The binder covers a patch of the target built from an edge strand, two helical stretches and the loops beside them. The patch is mixed: oily and aromatic side chains fill much of it, and acidic ones are dotted around them. The target is a YHS domain-containing protein from Microvirga, and the binder is an 82-residue minibinder made of helices. Structures and outcomes alike are computed: a prediction model scores each interface, and no experiment has confirmed any of it.

Target sequence: MSWCSILGRTIAGLAALCGMSLTASAGQPLVNVRGGDGIAIHGYDPVAYFIAGEPRKGSSGLGVAYSGAQWLFSSETNKRLSVQNPEHYLPAYGGYCAYGVAQGRLLDVDPQSWTILYDHLYLNCPEPIYDLWLGDPMSYIRQADKNWPRLTGQIAVQPQPNASTFPAPNSRNP

Starting binder sequence: MDFYAEIRSLKSPEEFEKFFEERVVKSGDDYKFLRVYYAIKSSDLKGKLKKELIKSLEKLKKKYLKKKNPKLYEIFLKLMKK

Computed backbone of the complex, before any changes:
Amino acid sequence: MSWCSILGRTIAGLAALCGMSLTASAGQPLVNVRGGDGIAIHGYDPVAYFIAGEPRKGSSGLGVAYSGAQWLFSSETNKRLSVQNPEHYLPAYGGYCAYGVAQGRLLDVDPQSWTILYDHLYLNCPEPIYDLWLGDPMSYIRQADKNWPRLTGQIAVQPQPNASTFPAPNSRNP
Amino acid sequence: MDFYAEIRSLKSPEEFEKFFEERVVKSGDDYKFLRVYYAIKSSDLKGKLKKELIKSLEKLKKKYLKKKNPKLYEIFLKLMKK
């Protein structure tokens, strides 16, 4: 899993073991496209979790490009809802596993491991990890909110002799 | 109707139990017990009604979840103690 979007990262990590300089931990994609073809969250419709209360596969004919990924919807209505309010409907943490982000990792998800809390969709790794997250989701969300900007390289950091960091930006999941 | 919109429109524990039977128990998805709990907790429902719905959910959890899915029941029990 952690290898699929990471050609430069894998090379960098392995070369450190081999003594070669590997130059790139390139920024990870903001959206989880681990299912392939640039398709977000394995082609599951993010609006259906809110409307139907269950996961539903989207149709390749009902897609919208957003944040560098193709999002698929199971109905024209759901597509329109997402276009009108993507910050409401699109999953937290780009659709990566919320437990994983709390642990400082970008991991793929099981689209069946989902929770809506405070009007935001959280996707997770499959059981048993999803069960761990369910036992204390607010603690994991707080840690994931802290980790997310650094995992995606979204914090602007100027070169400085001391490694000062900016505060984490406001959470996308209020 | 929007699943979460239905929860926000509930006016009584009796309406909630009907909704729960139709949308949660019939679905066969045990995780919906926890999802409904979080929907109620995070909602702007009036405090008295919110407490009544949570009490109803505790009763439904014991009735339907304890035997069917003891692992998830224990997670839910632990969660509600917080």
């Amino acid at each position: 899993m952690s290898w699929c979007s990471i050609l430069g990262r894998t090379i960098a990590g392995l070369a450190a073991l081999c003594g070669m300089s590997l130059t790139a931990s390139a920024g990870q994609p903001l959206v989880n496209v681990r299912g392939g073809d640039g398709i977000a969250i394995h082609g599951y419709d993010p609006v259906a979790y809110f409307i139907a209360g269950e996961p539903r596969k989207g149709s390749s004919g009902l897609g919208v490009a957003y944040s560098g990924a193709q999002w698929l919807f199971s109905s024209e209505t759901n597509k329109r809802l997402s276009v009108q309010n993507p910050e409401h409907y699109l999953p937290a943490y780009g659709g990566y596993c919320a437990y994983g982000v709390a642990q400082g990792r970008l991991l793929d998800v099981d689209p069946q491991s989902w929770t809506i809390l405070y009007d935001h969709l959280y996707l997770n790794c499959p059981e048993p990890i999803y069960d761990l997250w369910l036992g204390d989701p607010m603690s994991y969300i707080r840690q994931a909110d802290k980790n997310w900007p650094r995992l995606t390289g979204q914090i602007a950091v100027q070169p400085q002799p001391n490694a000062s960091t900016f505060p984490a930006p406001n959470s996308r999941n209020p | 109707m929007d699943f979460y919109a239905e929860i926000r429109s509930l006016k009584s524990p009796e309406e909630f139990e009907k909704f729960f039977e139709e949308r949660v128990v019939k679905s066969g998805d045990d995780y919906k017990f926890l999802r409904v709990y979080y929907a109620i907790k995070s909602s702007d429902l009036k405090g008295k009604l919110k407490k009544e719905l949570i009490k109803s959910l505790e009763k439904l959890k014991k009735k339907y979840l304890k035997k069917k899915n003891p692992k998830l029941y224990e997670i839910f029990l632990k969660l509600m103690k917080k």

On the target, W114, I116 and L117 lie in the strand, F50 and I51 in one helical stretch, and Y130, D131 and L134 in another. The starting binder meets them mostly with helix 1 and helix 3, while helix 5 adds K71, in a salt bridge with D131, and I75, against D131 and L134. Each design below is compared with the best design so far.

**Design 1: L34P and K82L**

Q: L34 sits in helix 3 and K82 at the binder's last position. After L34P and K82L, how well does this binder bind?

A: Probably less well than before, so the starting design stays the best so far. L34 rests on the target's L134, and P34 has no lasting contact there. K82 only grazes G135, and L82 does no better. The loss of an oily contact at L134 may contribute, though the two edits are not separated.

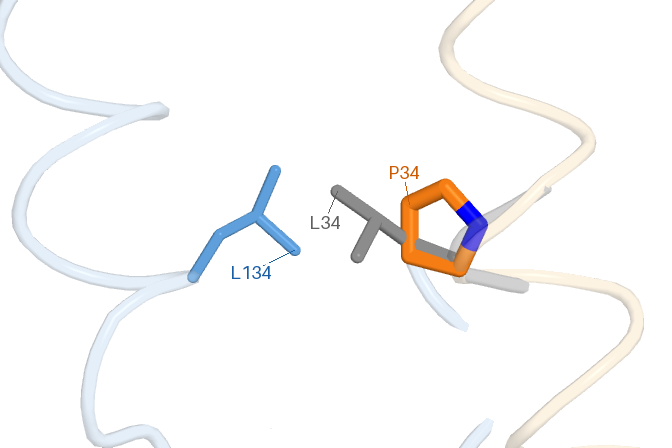
Close-up of L34P, with the old side chain gray, the new one orange and the target's L134 blue. In every panel, a dashed line is a polar contact in that particular model; some don't hold up in repeat predictions, and the text doesn't count them.

**Design 2: S42W and I75T**

Q: S42 is near the end of helix 3, and I75 is in helix 5. How does the variant with S42W and I75T fare against the target compared with the best design so far?

A: It is predicted to fare worse, and it is not carried forward. S42 touches the target's Y118; W42 reaches L117, Y118 and M138. I75 packs against D131 and L134, whereas T75 holds neither, although the binder's L79 now touches L134 and G135. Threonine is smaller and more polar than isoleucine, which may cost more than the tryptophan brings.

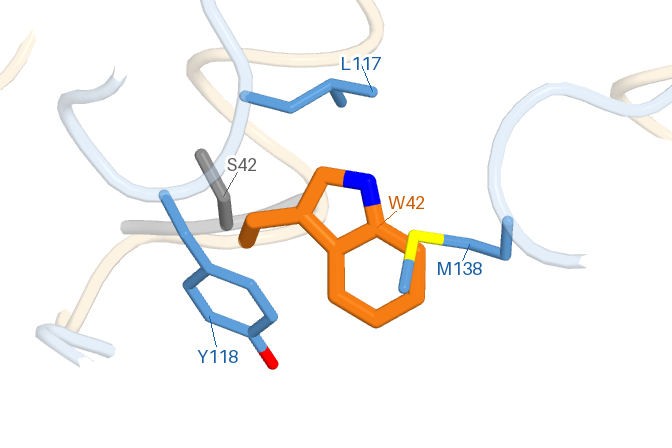
Close-up of S42W, with the target's L117, Y118 and M138.

**Design 3: R35Y**

Q: R35 lies mid-helix 3, facing the strand. Is the R35Y variant a stronger binder?

A: No, it is predicted to be a much weaker binder, and the best design so far stands. R35 hydrogen-bonds to the backbone of the target's Q112 and W114 and to Y130, and also lies against W114. With Y35 the model finds no placement it trusts, so the new contacts cannot be read. A likely reason is that tyrosine lacks arginine's positive charge and its capacity for several hydrogen bonds at once.

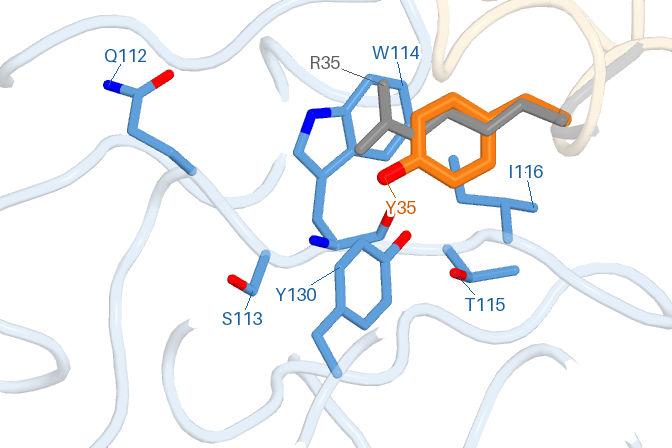
Close-up of R35Y, the variant laid onto the earlier design's pose, with the target's Q112, S113, W114, T115, I116 and Y130.

**Design 4: K32L and I75F**

Q: K32 is in helix 3 and I75 in helix 5. How would K32L and I75F together change the binder's engagement with the target?

A: They are predicted to weaken it greatly, and neither is kept. K32 hydrogen-bonds to the backbone of the target's G53, which leucine's side chain cannot do. I75 packs on D131 and L134, where phenylalanine is bulkier. The model settles on no reliable pose for the pair, so the damage cannot be assigned to either edit.

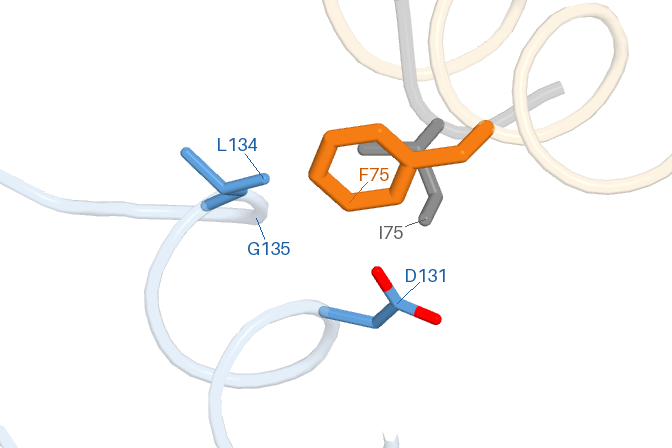
Close-up of I75F, with the target's D131, L134 and G135.

**Design 5: K32T**

Q: Here K32 in helix 3 changes alone. Is K32T expected to be affinity-enhancing or affinity-reducing?

A: It is expected to be neither, and the best design so far is left as it was. T32 is shorter and loses the hydrogen bond to the backbone of G53. Elsewhere, the binder's K71 gains a salt bridge with the target's E127 and packs on D131. That gain may offset the loss; either way, the G53 bond does not look essential.

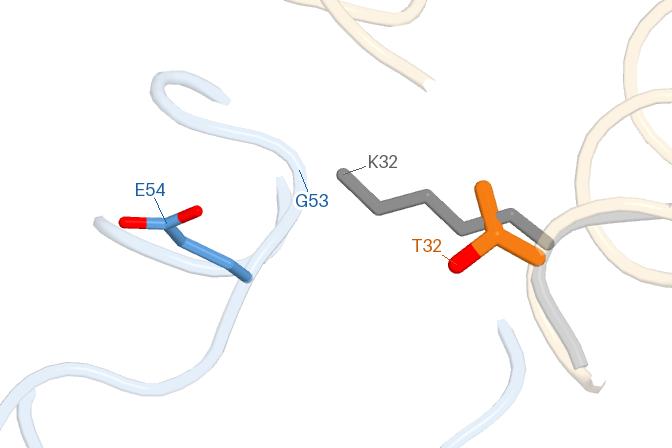
Close-up of K32T, with the target's G53 and E54.

**Design 6: R8Y and S42T**

Q: R8 is in helix 1 and S42 in helix 3. Is the variant with R8Y and S42T a poorer binder of the target than the best design so far?

A: No, it is predicted to be a better binder, and both edits are carried forward. R8 makes a salt bridge with the target's D119, which Y8 merely brushes. T42 still packs on Y118 and adds a hydrogen bond to its backbone, while K71 pairs with E127. The new bond at T42 may help, but this design cannot divide the credit between the edits.

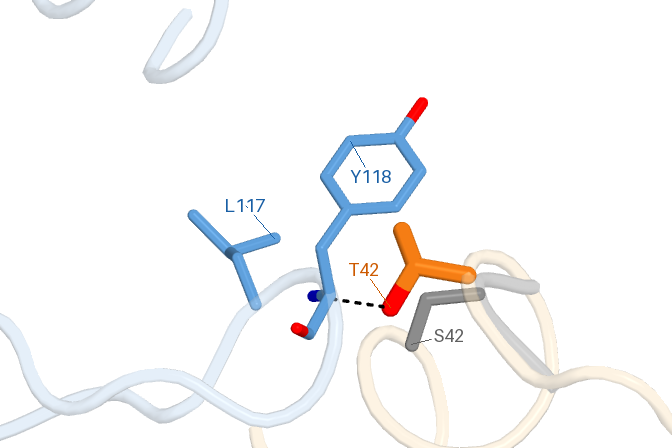
Close-up of S42T, with the target's L117 and Y118.

**Design 7: Y8R**

Q: This edit puts arginine back at position 8 in helix 1 and leaves T42 in place. After Y8R, how well does this binder bind?

A: Probably less well than before, so Y8 stays. Both Y8 and R8 only skim the target's D119, and the original salt bridge does not return. The binder's K82 even gains a salt bridge with D136. The contacts therefore do not explain the drop, but the comparison does isolate position 8: beside T42, tyrosine is predicted to serve better than arginine.

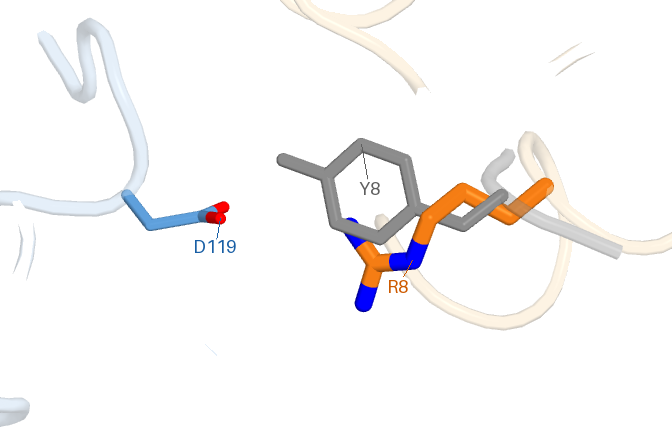
Close-up of Y8R, with the target's D119.

**Design 8: Y31R and R35L**

Q: Y31 and R35 are neighbors one turn apart in helix 3. How does the variant with Y31R and R35L fare against the target compared with the best design so far?

A: It is predicted to fare far worse, and it is dropped. Y31 hydrogen-bonds to the target's E127 and D131 and packs around Y130 and L134. R35 holds the backbone of Q112 and W114, as well as Y130. No dependable pose emerges for the variant. Leucine cannot replace arginine's hydrogen bonds, a probable part of the loss, but the share due to Y31R is unknown.

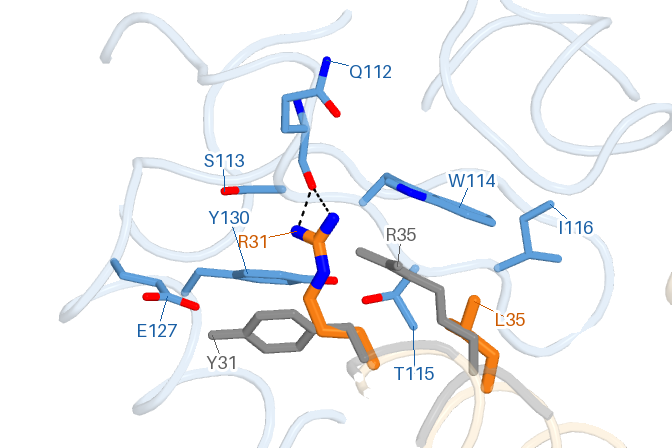
Close-up of Y31R and R35L, with the target's Q112, S113, W114, T115, I116, E127 and Y130.

**Design 9: M80K and K82Q**

Q: M80 is at the end of helix 5 and K82 at the chain's tail. Is the variant with M80K and K82Q a stronger binder?

A: Yes, it is predicted to be stronger, and both edits join the best design so far. Neither old residue holds the target steadily, and neither new one does. The contacts leave the gain unexplained, and the two edits cannot be told apart.

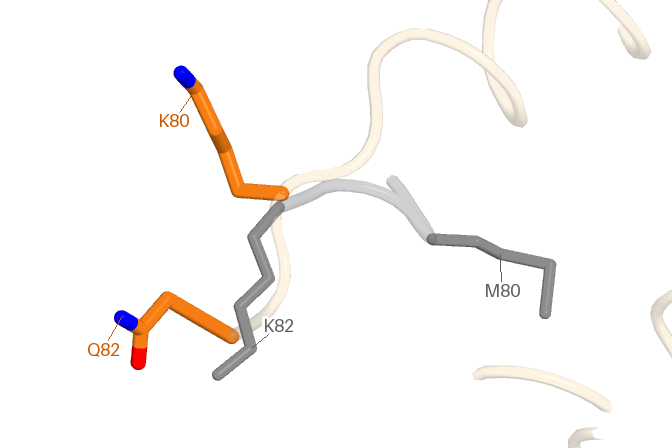
Close-up of K82Q and M80K, the old binder laid onto the new pose; no target residue is close enough to be drawn.

**Design 10: Y4Q and R35H**

Q: Y4 is in helix 1 and R35 in helix 3, and both touch W114. How would Y4Q and R35H change the binder's engagement with the target?

A: They are predicted to weaken it severely, and the best design so far is unchanged. Y4 packs on the target's Y49, F50, W114 and I116; Q4 keeps only F50 and I116, and a backbone-to-backbone hydrogen bond with F50 goes too. H35 still lies on W114 but loses every hydrogen bond R35 made. Smaller, less versatile side chains probably hurt at both places, in shares this design cannot reveal.

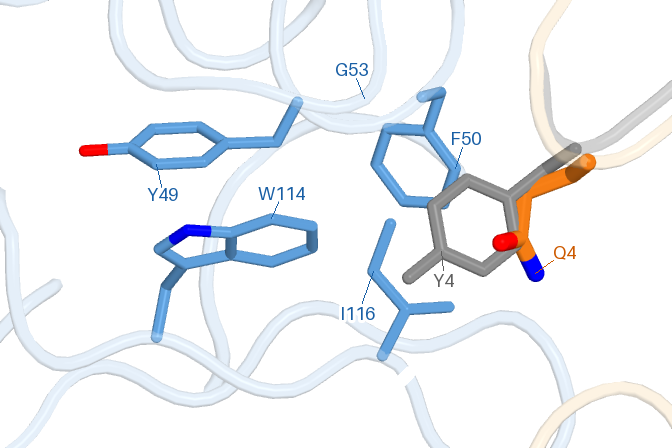
Close-up of Y4Q, with the target's Y49, F50, G53, W114 and I116.

**Design 11: T42Y**

Q: T42 in helix 3 now changes alone. Is T42Y expected to be affinity-enhancing or affinity-reducing?

A: It is expected to be reducing, so T42 remains. T42 packs on the target's L117 and Y118 and hydrogen-bonds to the backbone of Y118. Y42 keeps the packing and adds M138, but that bond disappears, as does the one between the binder's R35 and Y130. Extra aromatic surface apparently does not repay the lost polar contacts.

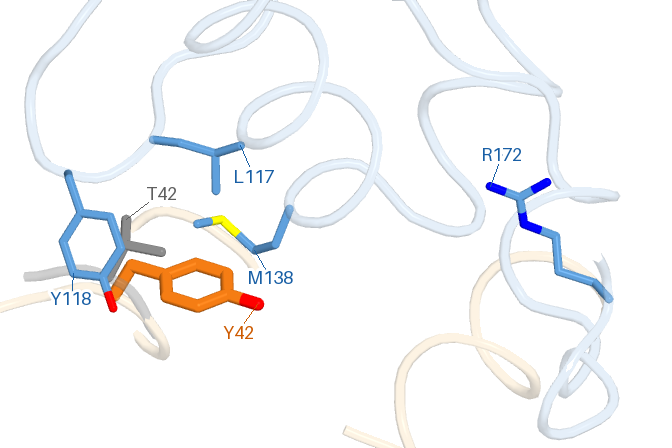
Close-up of T42Y, with the target's L117, Y118, M138 and R172.

**Design 12: M1I and K32Y**

Q: M1 is the first residue, and K32 is in helix 3. Is the variant with M1I and K32Y a poorer binder of the target than the best design so far?

A: Yes, it is predicted to be a poorer binder, and neither edit is kept. Residue 1 just brushes the target's I51 before and after. Y32 keeps K32's hydrogen bond to the backbone of G53 and also packs on G53 and W114. Y8 loses its touch on D119, but that is a thin explanation; the contacts do not really account for the result.

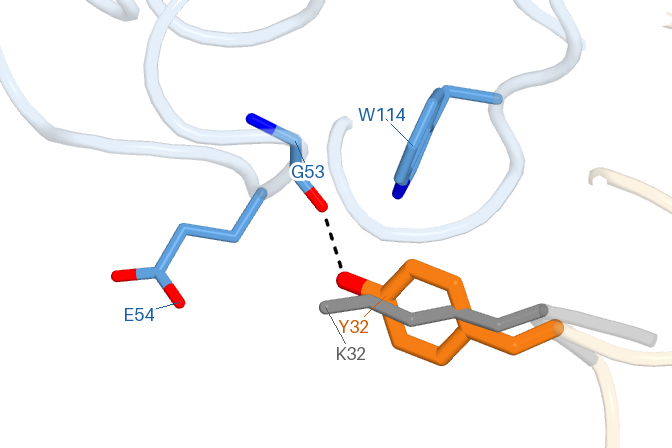
Close-up of K32Y, with the target's G53, E54 and W114.

**Design 13: Y4N**

Q: Y4 in helix 1 is edited by itself. After Y4N, how well does this binder bind?

A: Probably far less well than before, and Y4 stays. The tyrosine covers Y49, F50, W114 and I116 on the target. N4 hydrogen-bonds to the backbone of F50 and touches G53, but leaves that aromatic and oily group. Asparagine is small and polar, so it likely cannot replace the tyrosine's broad contact.

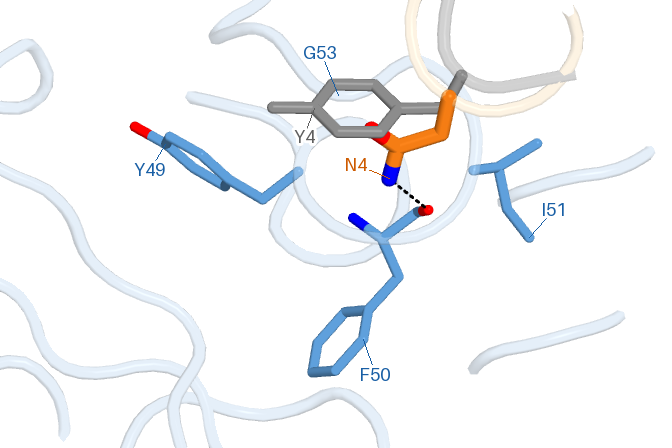
Close-up of Y4N, the old binder laid onto the new pose, with the target's Y49, F50, I51 and G53.

**Design 14: Y38L**

Q: Y38 is in helix 3, one turn past R35. How does the Y38L variant fare against the target compared with the best design so far?

A: It is predicted to fare better, and L38 is carried forward. Y38 packs on the target's L117 and P137 and hydrogen-bonds to the backbone of L134. L38 gives up that bond but keeps both packing contacts, while the binder's L34 now meets L134. A wholly nonpolar side chain probably suits these nonpolar neighbors.

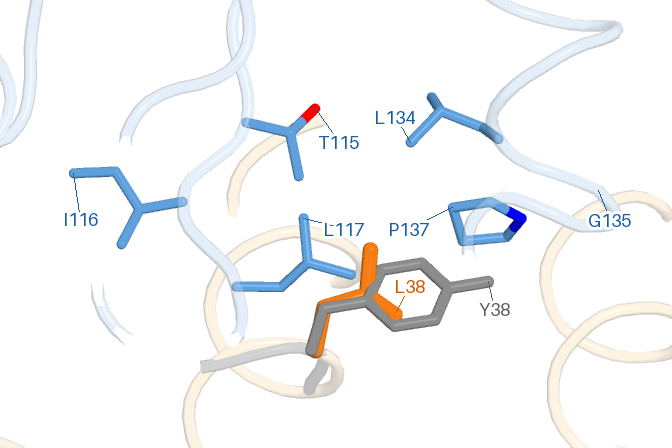
Close-up of Y38L, with the target's T115, I116, L117, L134, G135 and P137.

**Design 15: R35A and I75A**

Q: R35 in helix 3 and I75 in helix 5 are both cut back to alanine. Is this variant a stronger binder?

A: No, it is predicted to be a much weaker binder, and the best design so far holds. R35 bonds to the backbone of Q112 and W114 and to Y130, and I75 packs on D131 and L134. Alanine is too small to do either job, which probably explains why no trustworthy pose appears. The two losses are not separated.

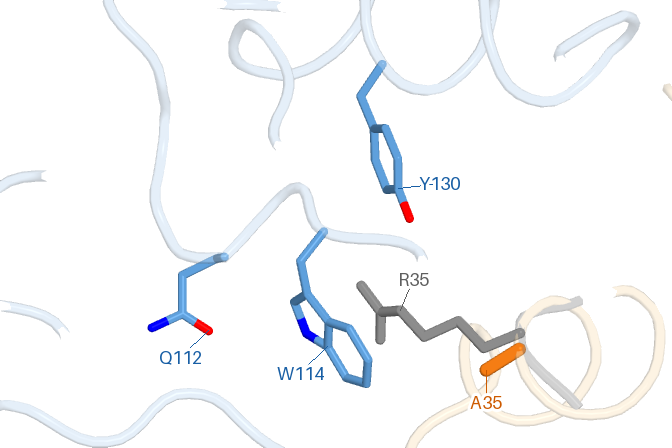
Close-up of R35A, the variant laid onto the earlier design's pose, with the target's Q112, W114 and Y130.

**Design 16: K41R and L79R**

Q: K41 is in helix 3 and L79 in helix 5. How would K41R and L79R change the binder's engagement with the target?

A: They are predicted to weaken it, and neither is adopted. K41 packs on the target's M138, but R41 finds no steady partner. R79 still packs on P137, as L79 does. Y4 also loses its contact with Y49. The lost contacts fit the decline, but do not show which edit matters more.

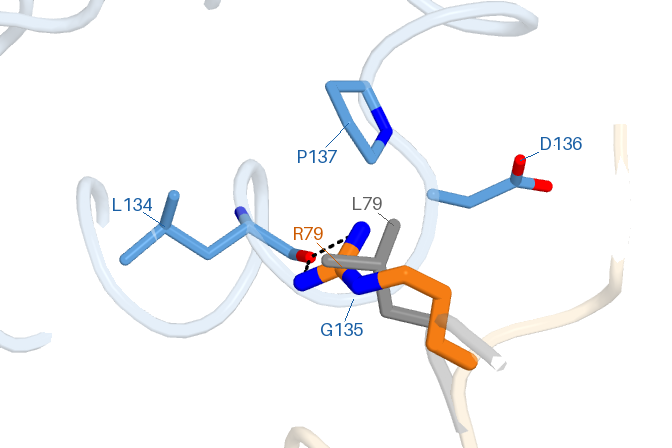
Close-up of L79R, with the target's L134, G135, D136 and P137.

**Design 17: D2Y and Y31H**

Q: D2 is in the loop before helix 1, and Y31 is in helix 3. Are D2Y and Y31H together expected to be affinity-enhancing or affinity-reducing?

A: They are expected to be reducing, so both original residues stay. Residue 2 packs on the target's I51 either way. Y31 bonds to E127 and D131 and packs on both, as well as on Y130 and L134; H31 keeps only Y130 and the bond to D131. The smaller ring probably covers less of this site, though D2Y may also play a part.

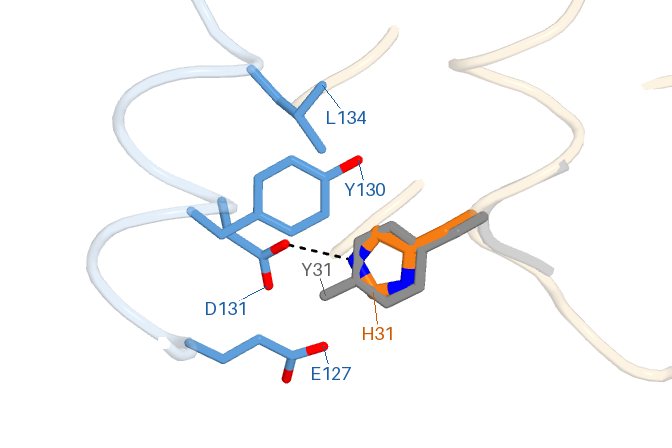
Close-up of Y31H, with the target's E127, Y130, D131 and L134.

**Design 18: R35Y and L38F**

Q: R35 and L38 sit one turn apart in helix 3. Is the variant with R35Y and L38F a poorer binder of the target than the best design so far?

A: Yes, it is predicted to be a far poorer binder, and it is not kept. Y35 still bonds to W114 and Y130 but loses the backbone of Q112. F38 touches more of the target than L38, adding T115 and L134. Meanwhile Y4 loses Y49 and its backbone bond with F50. Losing arginine's charge and bonding reach is a likely cause; F38's own effect stays unknown.

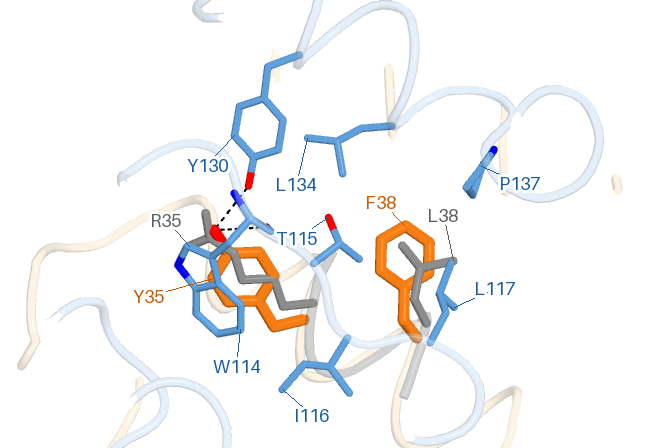
Close-up of L38F and R35Y, with the target's W114, T115, I116, L117, Y130, L134 and P137.

**What this target wants from a binder**

The best design overall is the one that gained Y38L. It carries R8Y, S42T, Y38L, M80K and K82Q, and is predicted to bind far better than the start.

Final binder sequence: MDFYAEIYSLKSPEEFEKFFEERVVKSGDDYKFLRVYLAIKTSDLKGKLKKELIKSLEKLKKKYLKKKNPKLYEIFLKLKKQ

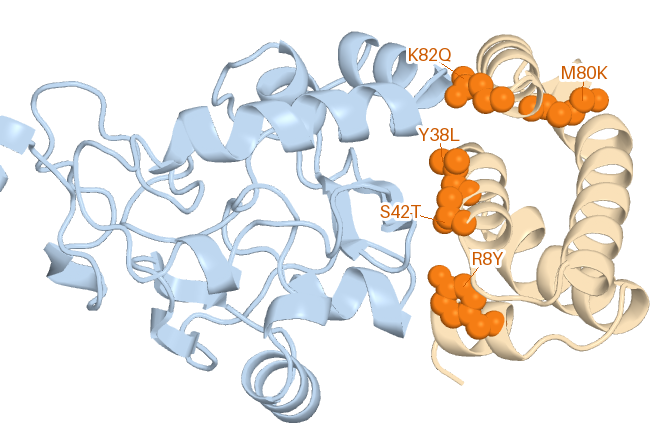
The whole final complex, target pale blue and binder pale orange, with the side chains that differ from the start as orange spheres.

The predictions favor keeping arginine at position 35, where it can bond to the backbone of Q112 and W114 and to Y130. Every replacement tried fares far worse, and R35Y does so alone. They also favor a large aromatic at position 4 over F50, W114 and I116: Y4N alone is very costly.

At position 38, leucine is preferred to tyrosine against L117 and P137. At position 42, threonine is preferred to tyrosine beside Y118, so a modest side chain that can hydrogen-bond looks better than a bulky ring. Tyrosine is also preferred to arginine at position 8, for reasons the contacts do not show.

Other lessons are looser, because edits came together. Tyrosine at 31, near E127 and D131, and oily residues at 34 and 75, near L134, look worth keeping. Position 32 tolerates threonine, but leucine and tyrosine appear only in poorer designs. The gain from M80K and K82Q is shared and unexplained.

What to avoid, on these predictions, is trading R35's hydrogen bonds or Y4's broad packing for something smaller or less versatile, and counting contacts as if more were always better. Several designs gain contacts and are still predicted to bind less well.